Side-chain substitutions in a minibinder against an oak 14-3-3 protein

The target is a 14-3-3 domain-containing protein from Quercus.

Target sequence: MNRSDHQPKTKAMTPSAREENVYMAKLFEQAQWYKEMVEFMEKVSAAVESKELTIKERNLLSIAYKNKIGARRALWRIISSIEQKEESHGNEDHVSMIQDYRSKIES

Starting minibinder sequence: SEEEEIIAELEEEMAKLIKSLKKLAEKAKKNGGNVRPPDKEMLRSIKRLSDILDDNPDIKPYVEEAFDVLDLVLDLMIESSKLEAQ

A model of the two together, with the target as the first chain:
Amino acid sequence: MNRSDHQPKTKAMTPSAREENVYMAKLFEQAQWYKEMVEFMEKVSAAVESKELTIKERNLLSIAYKNKIGARRALWRIISSIEQKEESHGNEDHVSMIQDYRSKIES
Amino acid sequence: SEEEEIIAELEEEMAKLIKSLKKLAEKAKKNGGNVRPPDKEMLRSIKRLSDILDDNPDIKPYVEEAFDVLDLVLDLMIESSKLEAQ
Repeated sequence: MNRSDHQPKTKAMTPSAREENVYMAKLFEQAQWYKEMVEFMEKVSAAVESKELTIKERNLLSIAYKNKIGARRALWRIISSIEQKEESHGNEDHVSMIQDYRSKIES
Repeated sequence: SEEEEIIAELEEEMAKLIKSLKKLAEKAKKNGGNVRPPDKEMLRSIKRLSDILDDNPDIKPYVEEAFDVLDLVLDLMIESSKLEAQ
């Protein structure tokens, strides 16, 4: 079986698939895997207009983004602090390594 | 350059969110403070801004401002969801 046999993810979502994606998002919230939580709530959102999201679904999507960006911001601040410290001591080779590491954490 | 284009897009998406916040504030004043968010355009801009930040971890201009804007918008959306649930 190949990819051409599968329907694109842009098709209208069934009610049970929508509930399954919300269920998965809740599991990822409890696991504190907020990137995955966002991904599942985005599937729900993509299937409908944002104003068709239930209050609960909108709340979960907003919470998922809030936690994801919060974690990203905290990491960015830590890395930026280390970079500033290394630059002030003239450790340009270390700054280059930190920049490479920062690029890798995008995944 | 590619970096300049990414920074310009970051600024543009922030500007869209700020504009949406202003529109929401105007509707709230008109309707006595009880309006339904989110605007679908707000959610689209939240996603795009989040993706830019994820995809460009070494970018520095406006990053703190972008996090500030995202935090403010998301706090508002969460609080609005609580008020709508009442």

All structures and changes in binding described here were predicted by computation, not measured.

The first trial put glutamine in place of the binder's Lys40, histidine in place of Phe67 and tyrosine in place of Ser81, giving a much poorer predicted binder. Phe67 had nestled among target Ile69, Arg72, Arg73 and Trp76, whereas the smaller, more polar histidine kept only Arg73. Gln40 left target Glu49 for Glu52 and Leu53. Tyr81 lay against target Arg58 as well as Asn59, and binder Glu84 lost its salt bridge to Arg58. The lost phenylalanine packing is a plausible cause, though the substitutions were not separated. The starting sequence remained the working design.

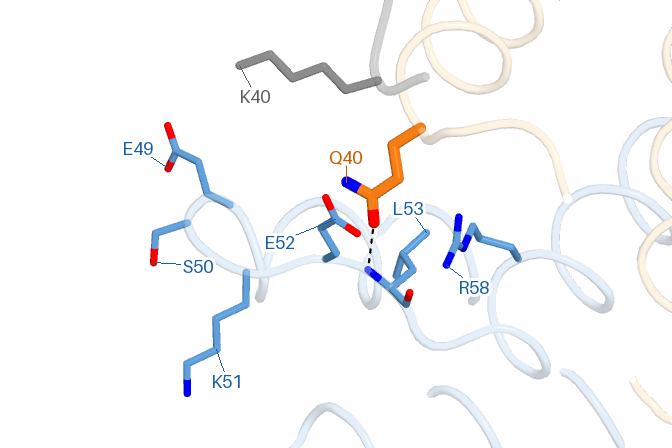
Glutamine in place of Lys40 near target Glu49, Glu52 and Leu53, with the old side chain gray, the new one orange and target residues blue. In every panel, a dashed line is a polar contact in that particular model; a bond that most other predictions lack is treated as absent in the text.

Lysine in place of Leu70, in the binder's third helix, was expected to reduce affinity sharply. The leucine had rested against target Ile69, and the variant could not be placed reliably on the target. A charged group probably fits badly into this hydrophobic contact, where it would have to give up surrounding water.

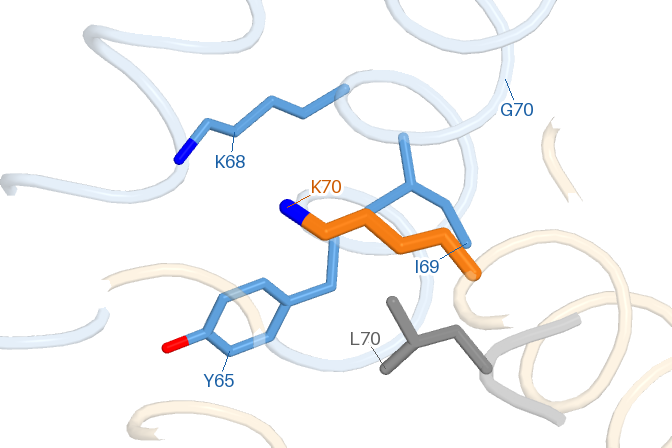
Lysine in place of Leu70, overlaid on the earlier pose, with target Tyr65, Lys68 and Ile69.

Tryptophan in place of Asp54, in the second helix, made a poorer predicted binder. The aspartate had formed salt bridges with target Lys68 and Arg72. Tryptophan lay against both but could not pair with their charges, and binder Phe67 lost contact with target Trp76. Added surface apparently did not make up for the lost ion pairs.

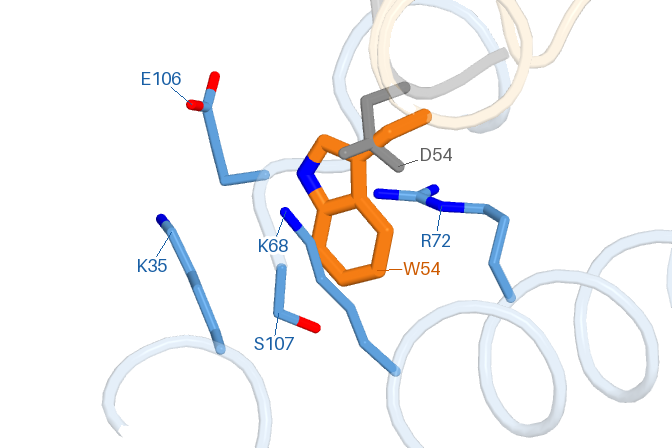
Tryptophan in place of Asp54 beside target Lys68 and Arg72.

Predicted affinity also fell with tryptophan in place of the binder's Asp68. A salt bridge to target Arg73 gave way to a glancing contact. An indole ring can stack on arginine, but this one hardly did, so the substitution seems to have surrendered a charge pair for little return.

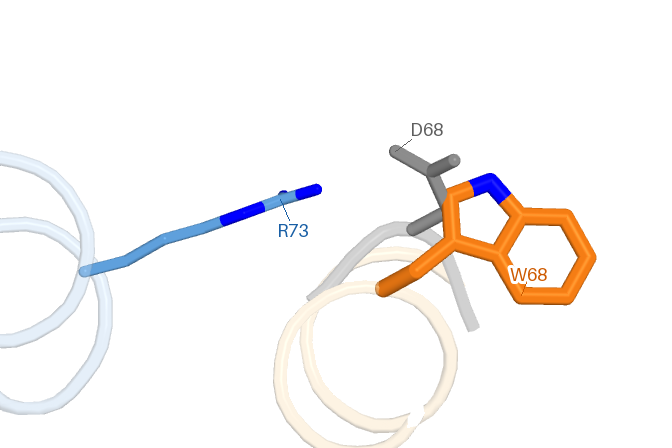
Tryptophan in place of Asp68 beside target Arg73.

The next trial combined aspartate in place of Pro38, glutamate in place of Lys47 and lysine in place of Phe67. It was a far poorer predicted binder, with no dependable bound structure. Pro38 had only grazed target Arg58, while Lys47 had lain against target Glu42. On the old geometry, Glu47 would face another acid and Lys67 would sit beside target Arg72 and Arg73. Either repulsion could have contributed, as could losing the aromatic ring.

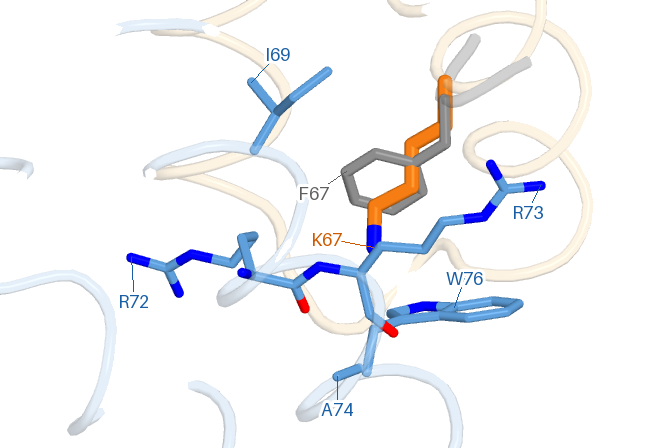
Lysine in place of Phe67, overlaid on the earlier pose, with target Ile69, Arg72, Arg73 and Trp76.

Alanine in place of Ser50, phenylalanine in place of Asp58 and phenylalanine in place of Leu74 were together expected to reduce affinity greatly. The binder's Ser50 had touched target Tyr65 and hydrogen-bonded to Lys68, and Asp58, in a loop, had brushed target Gln99, Arg102 and Ser103. Leu74 had fitted among target Ser62, Tyr65, Lys66 and Ile69. The variant's placement was uncertain, so crowding by the larger ring at 74 is only one possibility alongside the lost hydroxyl and charge.

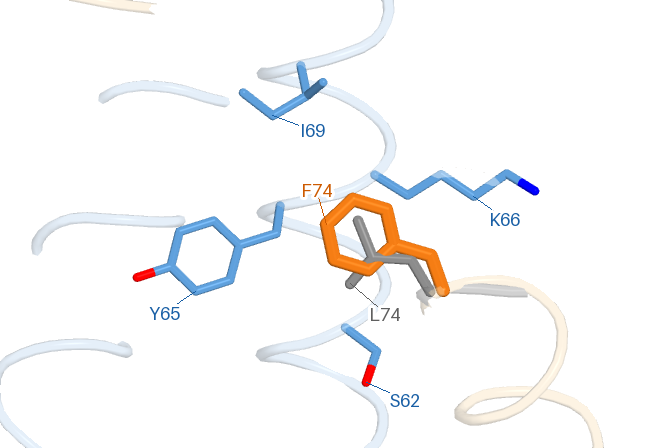
Phenylalanine in place of Leu74 with target Ser62, Tyr65, Lys66 and Ile69.

Alanine in place of Leu74, on its own, produced a much poorer predicted binder. The methyl group reached only target Lys66, leaving Ser62, Tyr65 and Ile69 behind. Other packing went too: binder Ser50 came away from Tyr65, and Phe67 from Ile69. This suggests that the leucine both filled its own site and helped seat the surrounding helices.

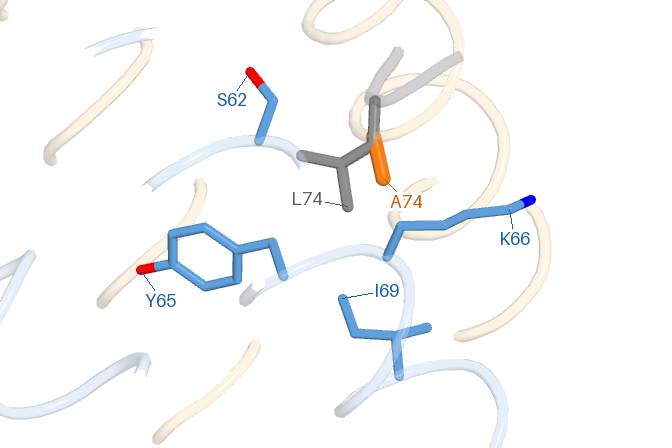
Alanine in place of Leu74 with target Ser62, Tyr65, Lys66 and Ile69.

With alanine in place of Val63, predicted binding was essentially unchanged. Both side chains touched target Trp76, although binder Leu43 lost its contact with target Leu61 in the variant. A methyl group seemed to be enough here, unlike at position 74. The working design kept its valine.

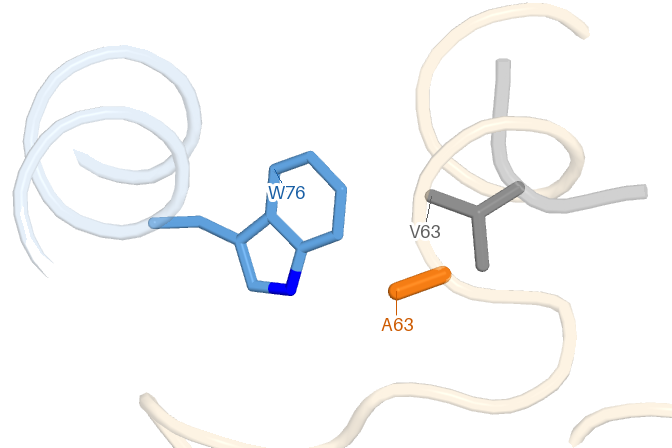
Alanine in place of Val63 beside target Trp76.

Alanine in place of Pro37, in the second helix, was expected to enhance affinity. Pro37 had made a backbone hydrogen bond to target Arg58, while alanine only skimmed that residue, so the contacts do not explain the gain. Alanine generally suits a helix better than proline does, which may have mattered. This variant became the working design.

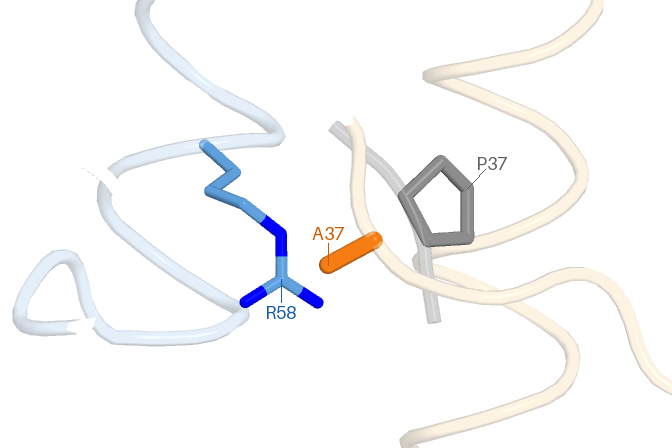
Alanine in place of Pro37 near target Arg58.

Threonine in place of Ser50, asparagine in place of Asp55 and glycine in place of Leu74 gave a far poorer predicted binder, for which no trustworthy complex emerged. Asp55 had made no persistent contact, and Ser50 had met target Tyr65 and Lys68. Glycine removed the whole side chain from the site around target Ser62, Tyr65, Lys66 and Ile69, and it also tends to destabilize helices. Given the alanine result, it is the leading suspect, although this trial did not isolate it.

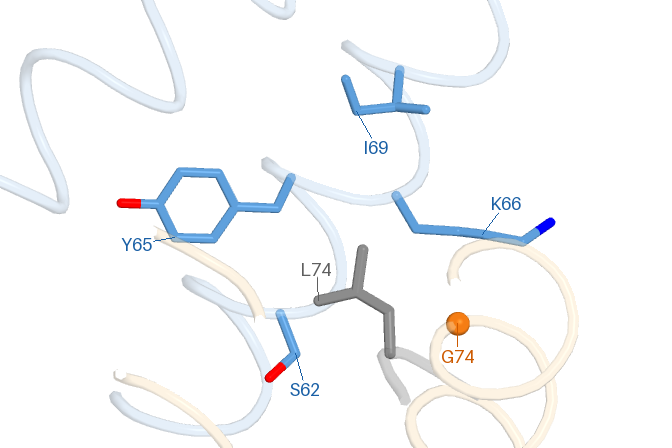
Glycine in place of Leu74 with target Ser62, Tyr65, Lys66 and Ile69.

A large drop in predicted affinity followed phenylalanine in place of Lys47. The ring left target Glu42 for Ser45, Leu61 and Tyr65, which might look like useful packing. However, binder Asp51 now sat close to the like-charged Glu42, and Ile78 lost target Ile63. The lysine may have been offsetting the negative charge in this area, a role that neither phenylalanine nor the earlier glutamate could fill.

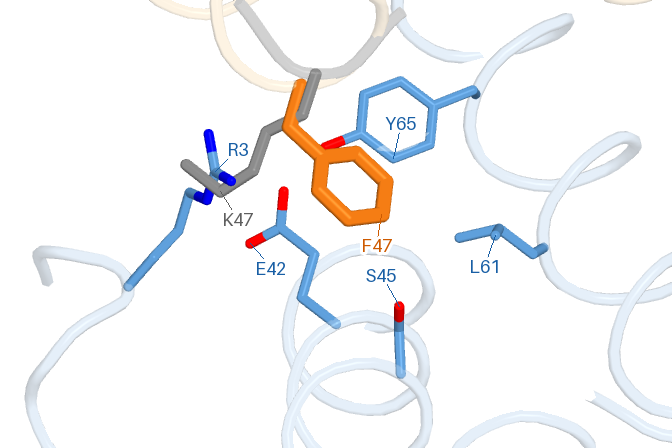
Phenylalanine in place of Lys47 with target Glu42, Ser45, Leu61 and Tyr65.

Arginine in place of Lys40 was neither a better nor a poorer predicted binder. Lysine had rested on target Glu49, and arginine kept the positive charge while making only slight contact. Close packing on that loop residue therefore seemed dispensable. The substitution was not carried forward.

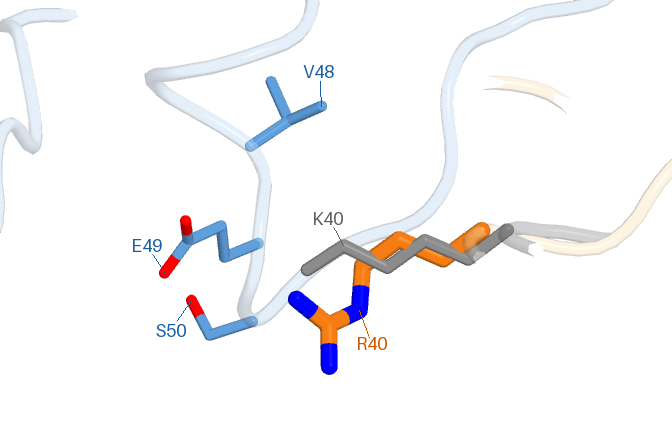
Arginine in place of Lys40 near target Val48, Glu49 and Ser50.

Glutamine in place of Asp39 left expected affinity about where it was. The aspartate had no lasting contact, whereas the longer, neutral glutamine lay against target Arg58 and hydrogen-bonded to it. Binder Arg36 also gained a salt bridge to target Glu52, while Lys40 lost Glu49. The new contacts brought no clear predicted benefit, and the working design stayed as it was.

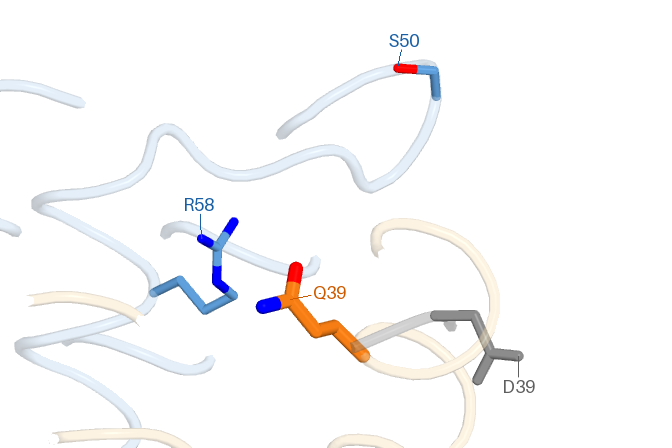
Glutamine in place of Asp39 with target Ser50 and Arg58.

Tyrosine in place of Asp58, leucine in place of Lys60 and tyrosine in place of Met77 together made a poorer predicted binder. The loop residues Asp58 and Lys60 gave up a hydrogen bond to target Ser103 and a salt bridge to target Glu83, respectively. Leu60 settled against target Arg73 instead, and both tyrosines made only marginal contact. The binder shifted on the target, drawing its Val63 and Glu64 away from Trp76. The loop's polar contacts may have helped hold the original position, but the effect of Tyr77 cannot be separated out.

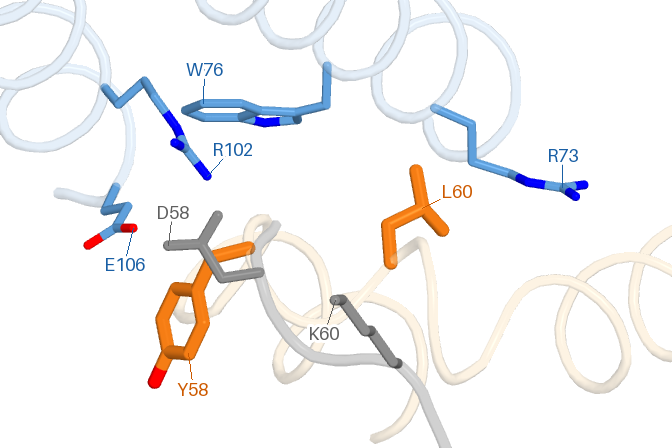
Leucine in place of Lys60 and tyrosine in place of Asp58, with the old binder overlaid on the new pose near target Arg73, Trp76, Arg102 and Glu106.

Glutamate in place of Ala8, glutamine in place of Asp39 and glutamate in place of Asp55 yielded a better predicted binder. Position 8, in the first helix, had no steady target contact before or after. Gln39 again lay against target Arg58 and hydrogen-bonded to it, and Glu55 gained a backbone hydrogen bond with target Glu106. Because Gln39 alone had made no clear difference, the gain presumably needed at least one of the glutamates, possibly in combination with it. Glutamate also favors helices more than aspartate does. All three substitutions entered the working design.

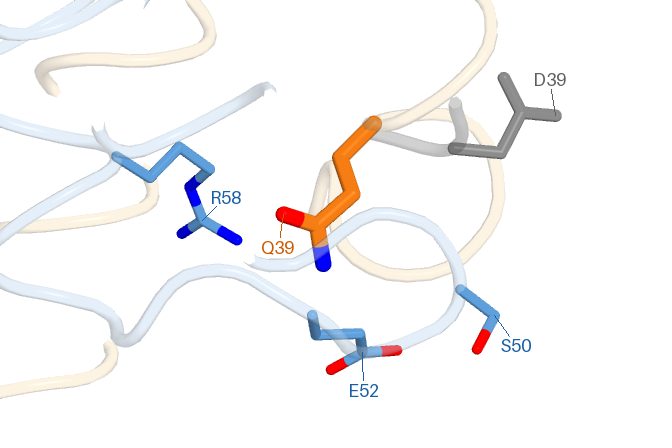
Glutamine in place of Asp39 with target Ser50, Glu52 and Arg58.

Asparagine in place of Ile46 was expected to reduce affinity severely. The isoleucine had packed against target Tyr65, and without it the binder found no convincing position. A short polar amide is probably a poor partner for that aromatic ring, and it may also have weakened the binder's second helix.

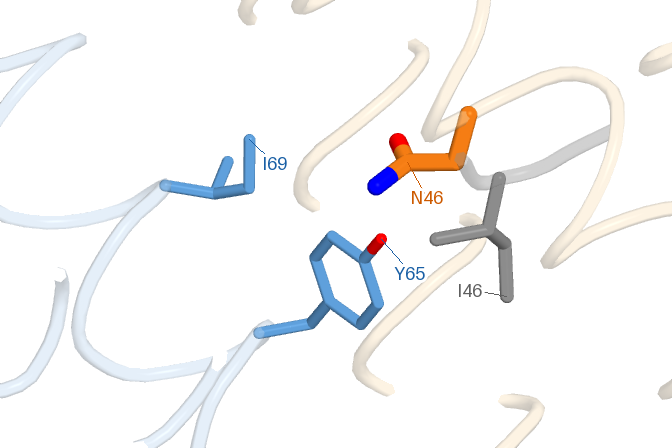
Asparagine in place of Ile46, overlaid on the earlier pose, with target Tyr65 and Ile69.

Leucine in place of Ile46, valine in place of Ile78 and lysine in place of Glu84 resulted in a much poorer predicted binder, again without a reliable complex. Leucine changed the shape facing target Tyr65, and valine shortened a side chain that had touched target Ser62, Ile63 and Lys66. Lysine reversed the charge of a residue that had lain on target Ile55 and paired with Arg58. That reversal is chemically the most drastic change, but the two conservative substitutions cannot be assumed harmless.

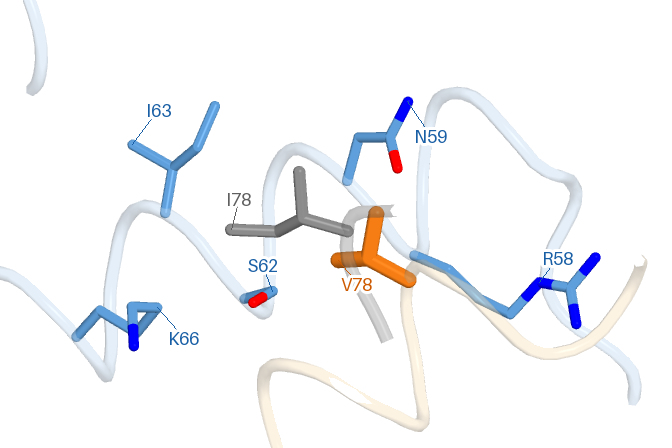
Valine in place of Ile78 with target Ser62, Ile63 and Lys66.

Glutamate in place of Asp54 was expected to reduce affinity despite preserving the charge. It kept the salt bridge to target Lys68 but merely rested against Arg72. Like tryptophan, it lost the ion pair with that arginine, suggesting that the site needs the shorter acid to engage both partners. Asp54 was retained.

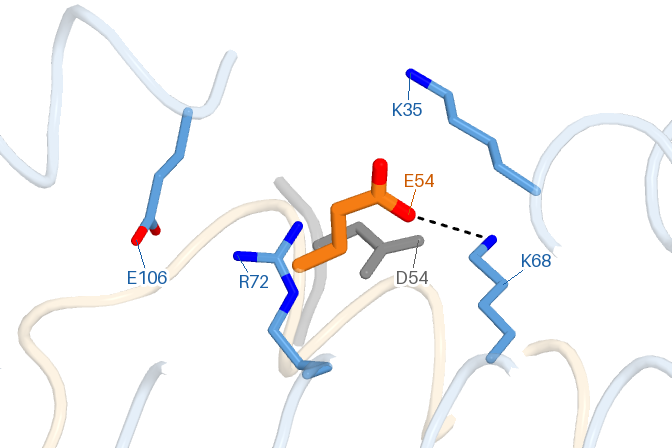
Glutamate in place of Asp54 beside target Lys68 and Arg72.

The best design overall carried glutamate in place of Ala8, alanine in place of Pro37, glutamine in place of Asp39 and glutamate in place of Asp55. It was a far better predicted binder than the starting sequence, and its interface was modelled with confidence.

Final sequence: SEEEEIIEELEEEMAKLIKSLKKLAEKAKKNGGNVRAPQKEMLRSIKRLSDILDENPDIKPYVEEAFDVLDLVLDLMIESSKLEAQ

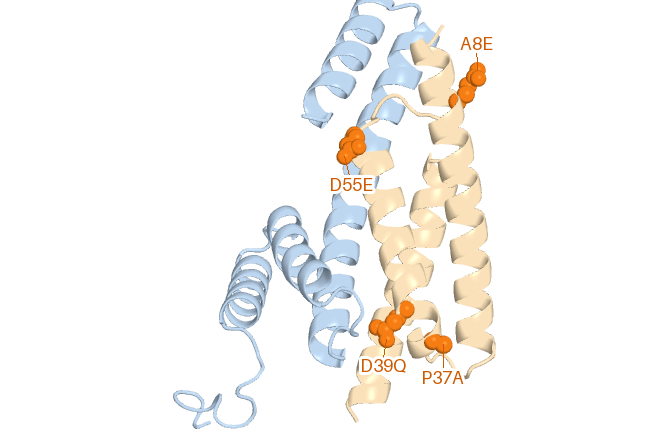
The final complex, with the target pale blue, the binder pale orange and side chains that differ from the start as orange spheres.

The predictions favor a hydrophobic center on the binder's second and third helices: Ile46 against target Tyr65, Leu70 against Ile69, and Leu74 among Ser62, Tyr65 and Lys66. Polar replacements at 46 and 70 and a small one at 74 were each very costly. Phe67, against target Ile69, Arg72, Arg73 and Trp76, and Ile78, against Ser62, Ile63 and Lys66, also look worth keeping, though they were changed only in combinations.

Around that center, the predictions favor acids facing the target's basic residues, specifically aspartate at 54 for Lys68 and Arg72, and Asp68 for Arg73. Binder Glu64, Asp71, Asp75 and Glu84 formed further salt bridges but were not tested individually. Lysine is favored at 47, beside target Glu42. Positions 40 and 63 tolerated conservative changes, and the predicted gains came at the margins, from Ala37 and from Glu8, Gln39 and Glu55 as a set. The changes to avoid are shrinking Leu74, putting polar groups into the hydrophobic center, and trading well-placed charges for bulky aromatic rings.